# Substitutions in a minibinder against a Flavobacteriales GIY-YIG domain-containing protein

The target was a GIY-YIG domain-containing protein from Flavobacteriales.

Target sequence: MIDEKDIENYFIEVRDYLLNKENKVKFNLIRNQCNEVEAGVYCFFVDNKLKYIGESGCLKKRINDLLNTKNHTFRRSLGELYFSSNELYTKASSTSSYHSDIEKLLEEKMKKHLSFSHMAMKIGRKEFEEWFQKHFKEIEFLNKRTKRK

Starting minibinder sequence: QYTEIQEIQIYLAILALKKKDIKKKMKKGSKKEKKKGKKEIKRIEKEQKELKKELKKLGGNPNVKFRLN

A model of the two together, with the target as the first chain:
Amino acid sequence: MIDEKDIENYFIEVRDYLLNKENKVKFNLIRNQCNEVEAGVYCFFVDNKLKYIGESGCLKKRINDLLNTKNHTFRRSLGELYFSSNELYTKASSTSSYHSDIEKLLEEKMKKHLSFSHMAMKIGRKEFEEWFQKHFKEIEFLNKRTKRK
Amino acid sequence: QYTEIQEIQIYLAILALKKKDIKKKMKKGSKKEKKKGKKEIKRIEKEQKELKKELKKLGGNPNVKFRLN
């Protein structure tokens, strides 16, 4: 017999795994730092504070998206956070990157401050992300923006 | 902590809950919303069928029961 509480307990286990210090990895701006080709869920942390929860059909590919400002909204959020007052700063998008000097500085910031965790979750990853966002919203949820349609 | 069998059983429960929610919305929906809901239920049922086959291959119970409110 499986009920709604069993679903929530599973989601709590996934959340606890993602938030566990033992499962956080420093992001070193290296291609294929995540070798997980399966679908799953992931978190980004800035100075060990949770800032982002996401899901992907391929975790490896999604973590590699951080290597290019055009490919990940979280990277663009960091660029705005650190450099919105910089003389060379112009807003980036899915079609435009920052000035090359800003990109260099952003990459230094990411190497210093960013870590991530991930977990293969072939089944239920979208439902988990939605559940996690709802329960995390009232704690210090430091990332906003709706990147899903 | 969860075996592959347990994970598939949890996902079958998630799909059952989604079907229940869609059916509830269809009762109060327009003709267009009922048609959309029917298509989504069919898609979910196909996915459930595939997961039950996988569960059998792993030696799990494909007919595990759910109590979903």
């Amino acid at each position: 017999m499986i009920d709604e509480k069993d679903i929530e307990n599973y989601f709590i286990e996934v959340r606890d795994y993602l938030l566990n210090k033992e499962n956080k990895v420093k992001f070193n701006l290296i291609r294929n730092q995540c070798n997980e080709v399966e679908a799953g869920v992931y978190c980004f942390f800035v100075d060990n504070k949770l800032k982002y929860i996401g899901e992907s059909g391929c975790l490896k590919k999604r973590i590699n998206d951080l290597l290019n400002t055009k490919n990940h909204t979280f990277r663009r959020s960091l660029g705005e956070l650190y450099f919105s007052s910089n003389e060379l700063y112009t807003k980036a998008s899915s079609t435009s990157s920052y000035h090359s000097d800003i990109e260099k500085l952003l990459e230094e910031k990411m190497k210093k401050h960013l870590s991530f965790s991930h977990m293969a979750m072939k089944i239920g990853r979208k439902e988990f992300e939605e559940w996690f966002q709802k329960h995390f919203k009232e704690i210090e949820f430091l990332n906003k923006r709706t990147k899903r349609k | 902590q969860y075996t592959e069998i347990q994970e598939i059983q949890i996902y079958l429960a998630i799909l059952a809950l989604k079907k229940k929610d869609i059916k509830k919305k269809m009762k109060k929906g327009s003709k267009k919303e009922k048609k959309k809901g029917k298509k989504e239920i069919k898609r979910i049922e196909k996915e459930q069928k595939e997961l039950k086959k996988e569960l059998k291959k792993l030696g799990g119970n494909p007919n595990v029961k759910f109590r979903l409110n």

All structures and changes in binding described here were predicted by computation, not measured.

## Step 1: Lys65→Tyr

Lys65, in the binder's C-terminal loop, lay against target Met1 and made a backbone hydrogen bond with target Ile2. Tyrosine here was predicted to hinder binding. The ring touched Ile2, but the Met1 contact disappeared, as did the backbone bonds to Ile2 from both this residue and binder Arg67. The bulky ring probably disturbed the pairing of the two main chains.

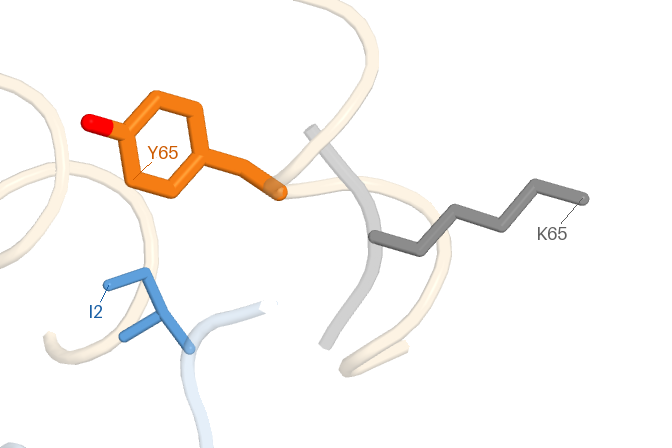
Lys65→Tyr near target Ile2, with the old binder laid onto the new pose, the old side chain gray, the new one orange and the target blue. The close-ups each come from a single predicted structure, whose polar contacts are dashed; the text goes by what most predictions agree on, which may be fewer bonds.

## Step 2: Tyr11→Glu

Tyr11, on the binder's first helix, covered target Ile123 and Gly124. The model indicated that glutamate weakened the interface. Glu11 kept only Ile123, and several contacts elsewhere loosened. A carboxylate was presumably a poor partner for this nonpolar patch.

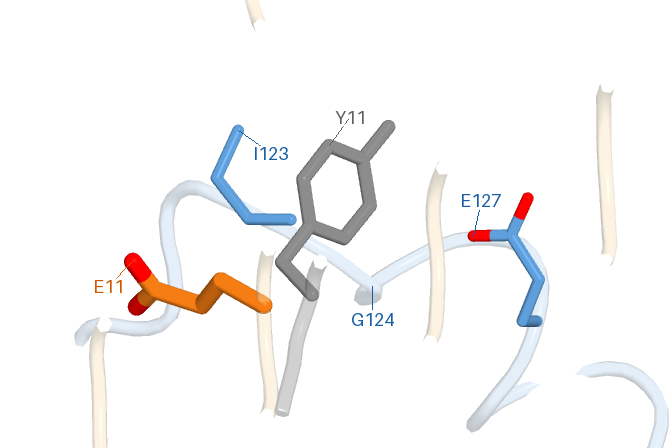
Tyr11→Glu beside target Ile123, Gly124 and Glu127.

## Step 3: Asn69→Met

The binder's last residue, Asn69, only grazed target Glu4. Between the parent sequence and the methionine variant, neither emerged as the better predicted binder. Met69 did settle against Glu4, but a contact at a chain end, likely mobile, seemed to be worth little.

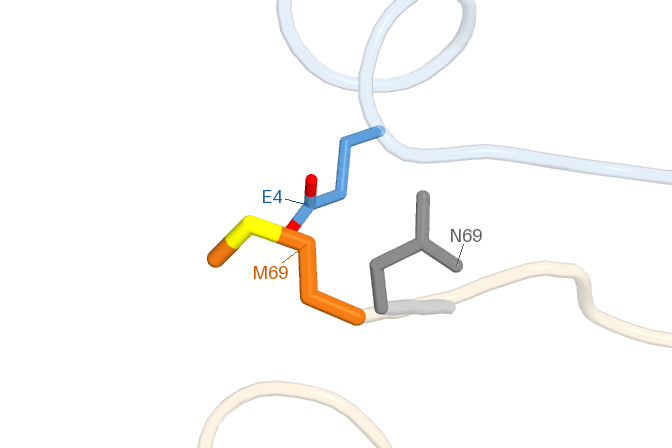
Asn69→Met beside target Glu4.

## Step 4: Leu51→Gly

Leu51, on the binder's second helix, had only a glancing contact with target Ile123. The computed verdict on glycine was an impaired binder. Binder Tyr11 and Leu12 gained contacts, while Ile10 lost target Asp6 and Leu68 lost target Asp3 and Glu4. Glycine favors helices poorly, so it may have loosened the scaffold supporting the binding face.

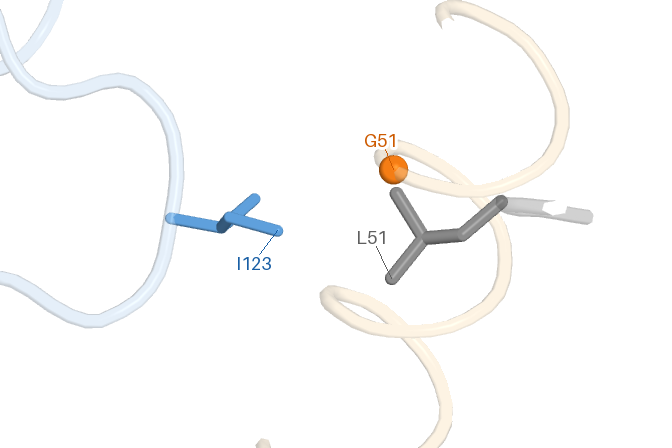
Leu51→Gly near target Ile123.

## Step 5: Ile14→Arg

Ile14, on the binder's first helix, nestled against target Ile7, Phe11 and Glu127. Relative to the parent sequence, arginine was predicted to be severely detrimental to binding. The variant could not be placed reliably on the target. Most likely a long, charged side chain could not fit against the hydrophobic Ile7 and Phe11, even with an acid nearby.

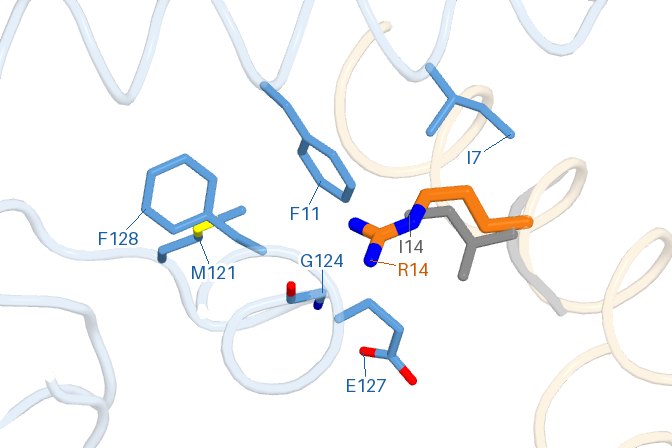
Ile14→Arg laid onto the earlier design's pose, among target Ile7, Phe11, Met121, Gly124, Glu127 and Phe128.

## Step 6: Glu47→Asp

Glu47, on the binder's second helix, had no consistent contact with the target. The predicted effect of shortening it to aspartate was strongly favorable, and the variant became the parent sequence. Asp47 itself only brushed target Ile123. However, binder Tyr11 now lay against target Lys122 and hydrogen-bonded to its backbone, while binder Ile14 traded Glu127 for Ile123. The shorter acid may have let the first helix seat better on this target loop, though its own contact could hardly explain so large a gain.

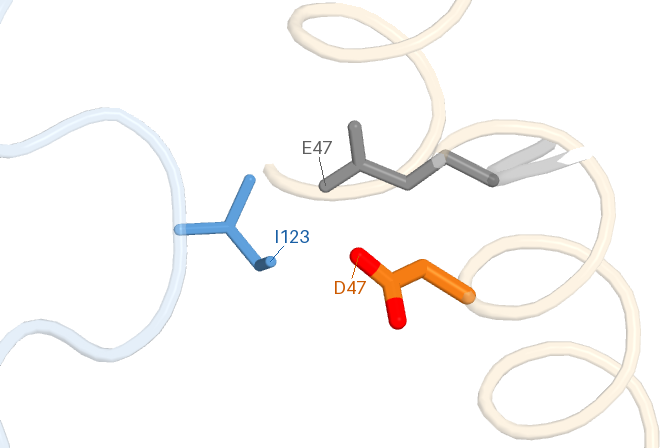
Glu47→Asp near target Ile123.

## Step 7: Lys36→Arg

Lys36, also on the second helix, made no lasting contact with the target. For this binder, arginine was modelled as binding-neutral. Arg36 likewise stayed clear of the target and preserved the charge, so the parent sequence was retained.

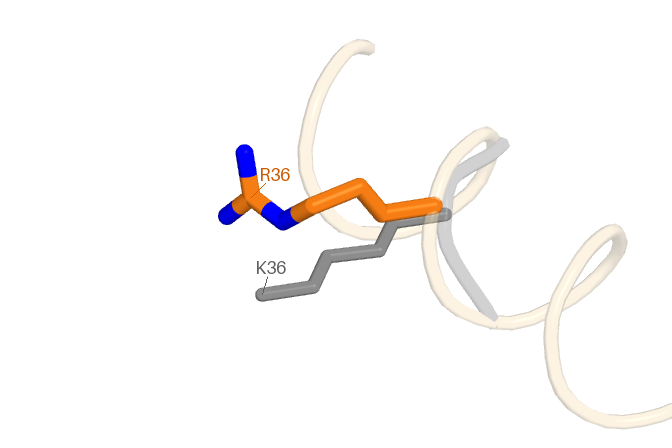
Lys36→Arg, with no target residue close enough to be drawn.

## Step 8: Lys18→Arg

Lys18, on the binder's first helix, rested on target Glu127 and formed a salt bridge with it. According to the model, arginine left the strength of the interface about the same. The salt bridge persisted, and binder Ile14 regained Glu127. Either cation apparently served, and lysine stayed.

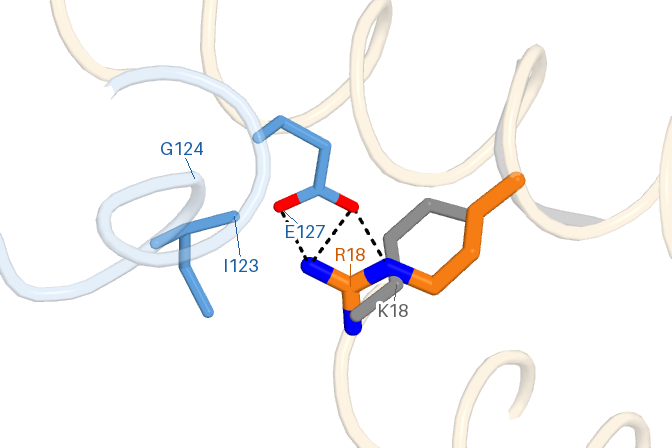
Lys18→Arg beside target Ile123, Gly124 and Glu127.

## Step 9: Tyr11→Ile

Binder Tyr11 now touched target Lys122 and Ile123 and hydrogen-bonded to the Lys122 backbone. The isoleucine variant and the parent sequence were about even in predicted binding, so tyrosine was kept. Ile11 held only Ile123, while binder Ile10 shifted from target Asp6 toward Ile2 and Ile7. Nonpolar packing seemed able to compensate for the missing hydrogen bond.

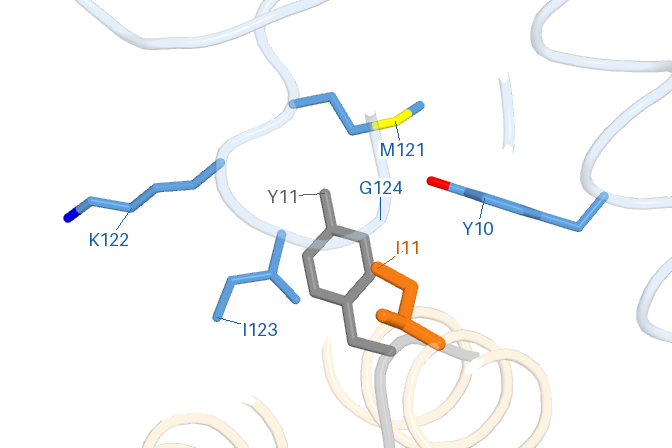
Tyr11→Ile among target Tyr10, Met121, Lys122, Ile123 and Gly124.

## Step 10: Ala13→Leu + Ile14→Leu + Leu15→Arg + Leu68→Phe

On the binder's first helix, Ala13 touched target Ile7, Ile14 spanned target Ile7, Phe11, Ile123 and Gly124, and Leu15 met target Ile123. In the binder's tail, Leu68 lay on target Asp3 and Glu4. The combined variant was computed to be a greatly impaired binder.

Leu13 reached further, to Ile2 and Asp3, and Arg15 added a salt bridge to Glu127. But Leu14 kept only Ile7, Phe68 came away from the target, and the hydrogen bonds from binder Glu7 and Tyr11 were lost. Crowding may have displaced the helix, although no single substitution could be blamed.

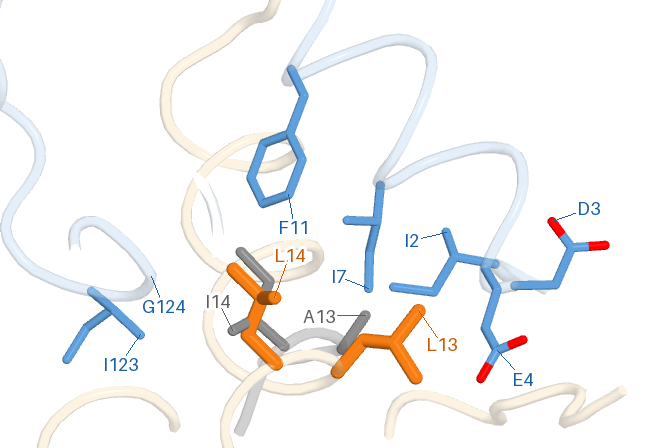
Ile14→Leu and Ala13→Leu among target Ile2, Asp3, Glu4, Ile7, Phe11, Ile123 and Gly124.

## Step 11: Leu68→Phe

Binder Leu68, still lying on target Asp3 and Glu4, was next changed alone. Phenylalanine was predicted to be beneficial for binding and was carried forward. Phe68 touched the same two residues, its broader ring perhaps covering their nonpolar atoms more fully. This suggested that the previous step's loss arose from the helix substitutions or from the combination.

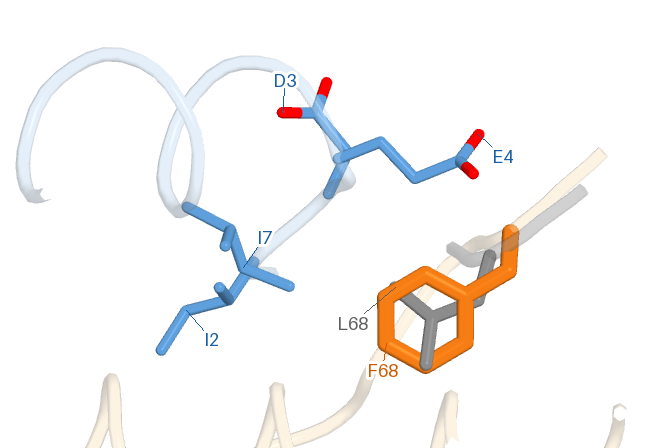
Leu68→Phe beside target Ile2, Asp3, Glu4 and Ile7.

## Step 12: Tyr11→Glu

In the updated parent sequence, Tyr11 contacted target Tyr10 and Ile123 and bonded to the backbone of target Lys122. The computed effect of glutamate was unfavorable for binding. Glu11 retained only Ile123, and binder Ile14 slipped from Ile123 toward Glu127. Since isoleucine had given up the same hydrogen bond without penalty, the likelier problem was a negative charge replacing nonpolar bulk.

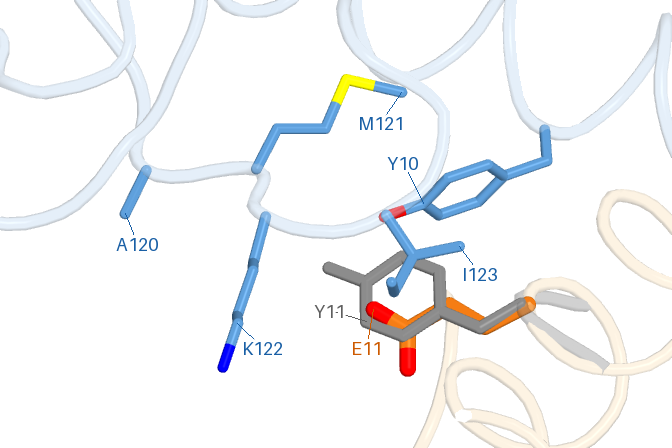
Tyr11→Glu among target Tyr10, Ala120, Met121, Lys122 and Ile123.

## Step 13: Val64→Ile

Val64, in the binder's tail, leaned on target Ile2. Isoleucine neither helped nor hindered predicted binding, and valine remained. Ile64 made the same contact, its extra carbon apparently finding nothing more to grip.

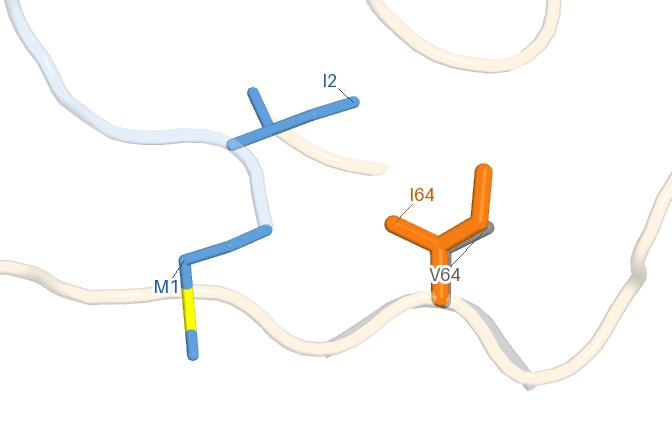
Val64→Ile beside target Met1 and Ile2.

## Step 14: Arg67→Asp

Binder Arg67 lay along target Met1 and shared a backbone hydrogen bond with target Ile2. In the model, aspartate left the interface about as strong as before, and the parent sequence stood. Both contacts survived the charge reversal, suggesting that this position worked mainly through its main chain.

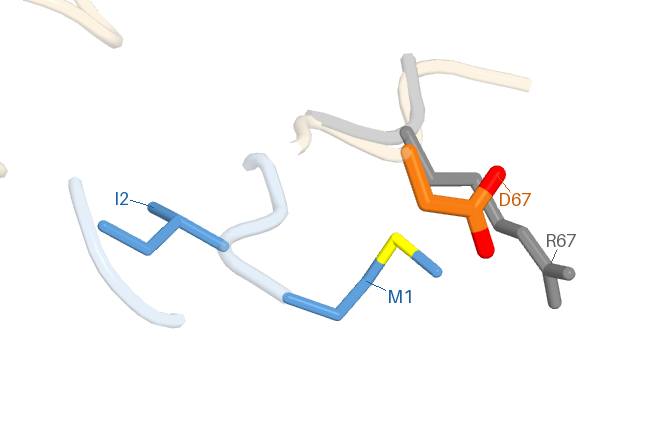
Arg67→Asp beside target Met1 and Ile2.

## Step 15: Glu7→Thr + Lys18→Arg + Asp21→Lys + Lys36→Arg

Binder Glu7 touched and hydrogen-bonded to target Tyr10, and binder Lys18 paired with target Glu127. The binder's Asp21 and Lys36 had no regular partners on the target. Of the two sequences, the variant was the better predicted binder, and all four substitutions were kept.

Thr7 only skimmed Tyr10, Arg18 preserved the salt bridge, and Lys21 and Arg36 stayed off the target, so the contacts did not explain the gain. Both arginine substitutions had been neutral alone in an earlier parent sequence. Removing two acids and adding a lysine may have suited this acidic face of the target, but that was not tested separately.

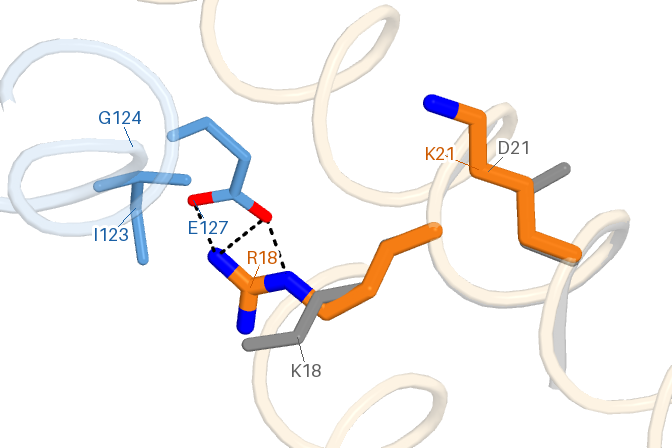
Lys18→Arg and Asp21→Lys, with target Ile123, Gly124 and Glu127.

## Step 16: Tyr2→Leu + Ile10→Trp + Leu17→Ala + Arg67→Asn

Binder Tyr2 lay on target Tyr10 and Glu13 and hydrogen-bonded to the Tyr10 backbone. On the binder's first helix, Ile10 met target Asp6 and Tyr10, and Leu17 met target Glu4, while Arg67 in the tail engaged target Met1 and Ile2. The four substitutions together were predicted to be highly detrimental to binding.

No dependable model of the complex emerged. Tryptophan may have been too large, while Leu2 lacked a hydroxyl and Ala17 offered less surface. Asn67 seemed a lesser suspect, given the tolerance for aspartate, but the effects could not be separated.

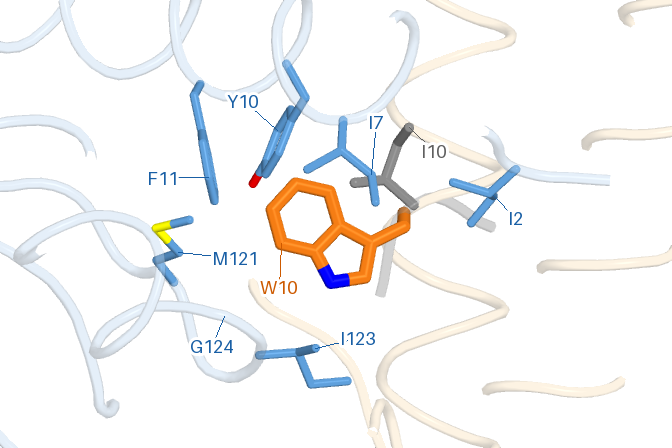
Ile10→Trp among target Ile2, Ile7, Tyr10, Phe11, Met121, Ile123 and Gly124.

## The final design and the target's preferences

The best design came from step 15 and carried Glu7→Thr + Lys18→Arg + Asp21→Lys + Lys36→Arg + Glu47→Asp + Leu68→Phe. It had a confidently modelled interface and was predicted to bind far better than the starting design.

Final sequence: QYTEIQTIQIYLAILALRKKKIKKKMKKGSKKEKKRGKKEIKRIEKDQKELKKELKKLGGNPNVKFRFN

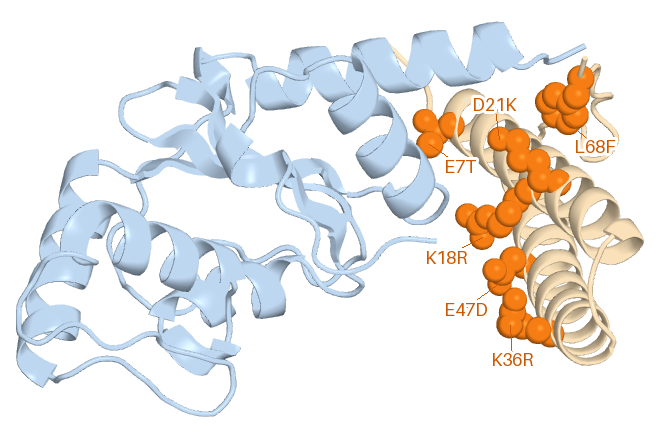
The final complex, with the target pale blue, the binder pale orange and side chains that differ from the start as orange spheres.

The predictions favored a largely nonpolar binder helix laid across target Ile7, Tyr10, Phe11 and the loop around Ile123. At its center they favored Ile14, with tyrosine or isoleucine at position 11 and lysine or arginine at 18 to pair with target Glu127. Binder Tyr2, Ile10, Ala13, Leu15 and Leu17 completed this face, though they were varied only in groups. Behind it, aspartate was strongly preferred to glutamate at 47.

The binder's tail supplied a second anchor, with the backbone of residues 65 and 67 bonded to target Ile2, Val64 and Phe66 against that same residue, and phenylalanine preferred at 68 over target Asp3 and Glu4. The models argued against glutamate at binder position 11, arginine at 14, tyrosine at 65, glycine at 51, and reshaping several of the helix's packing residues at once.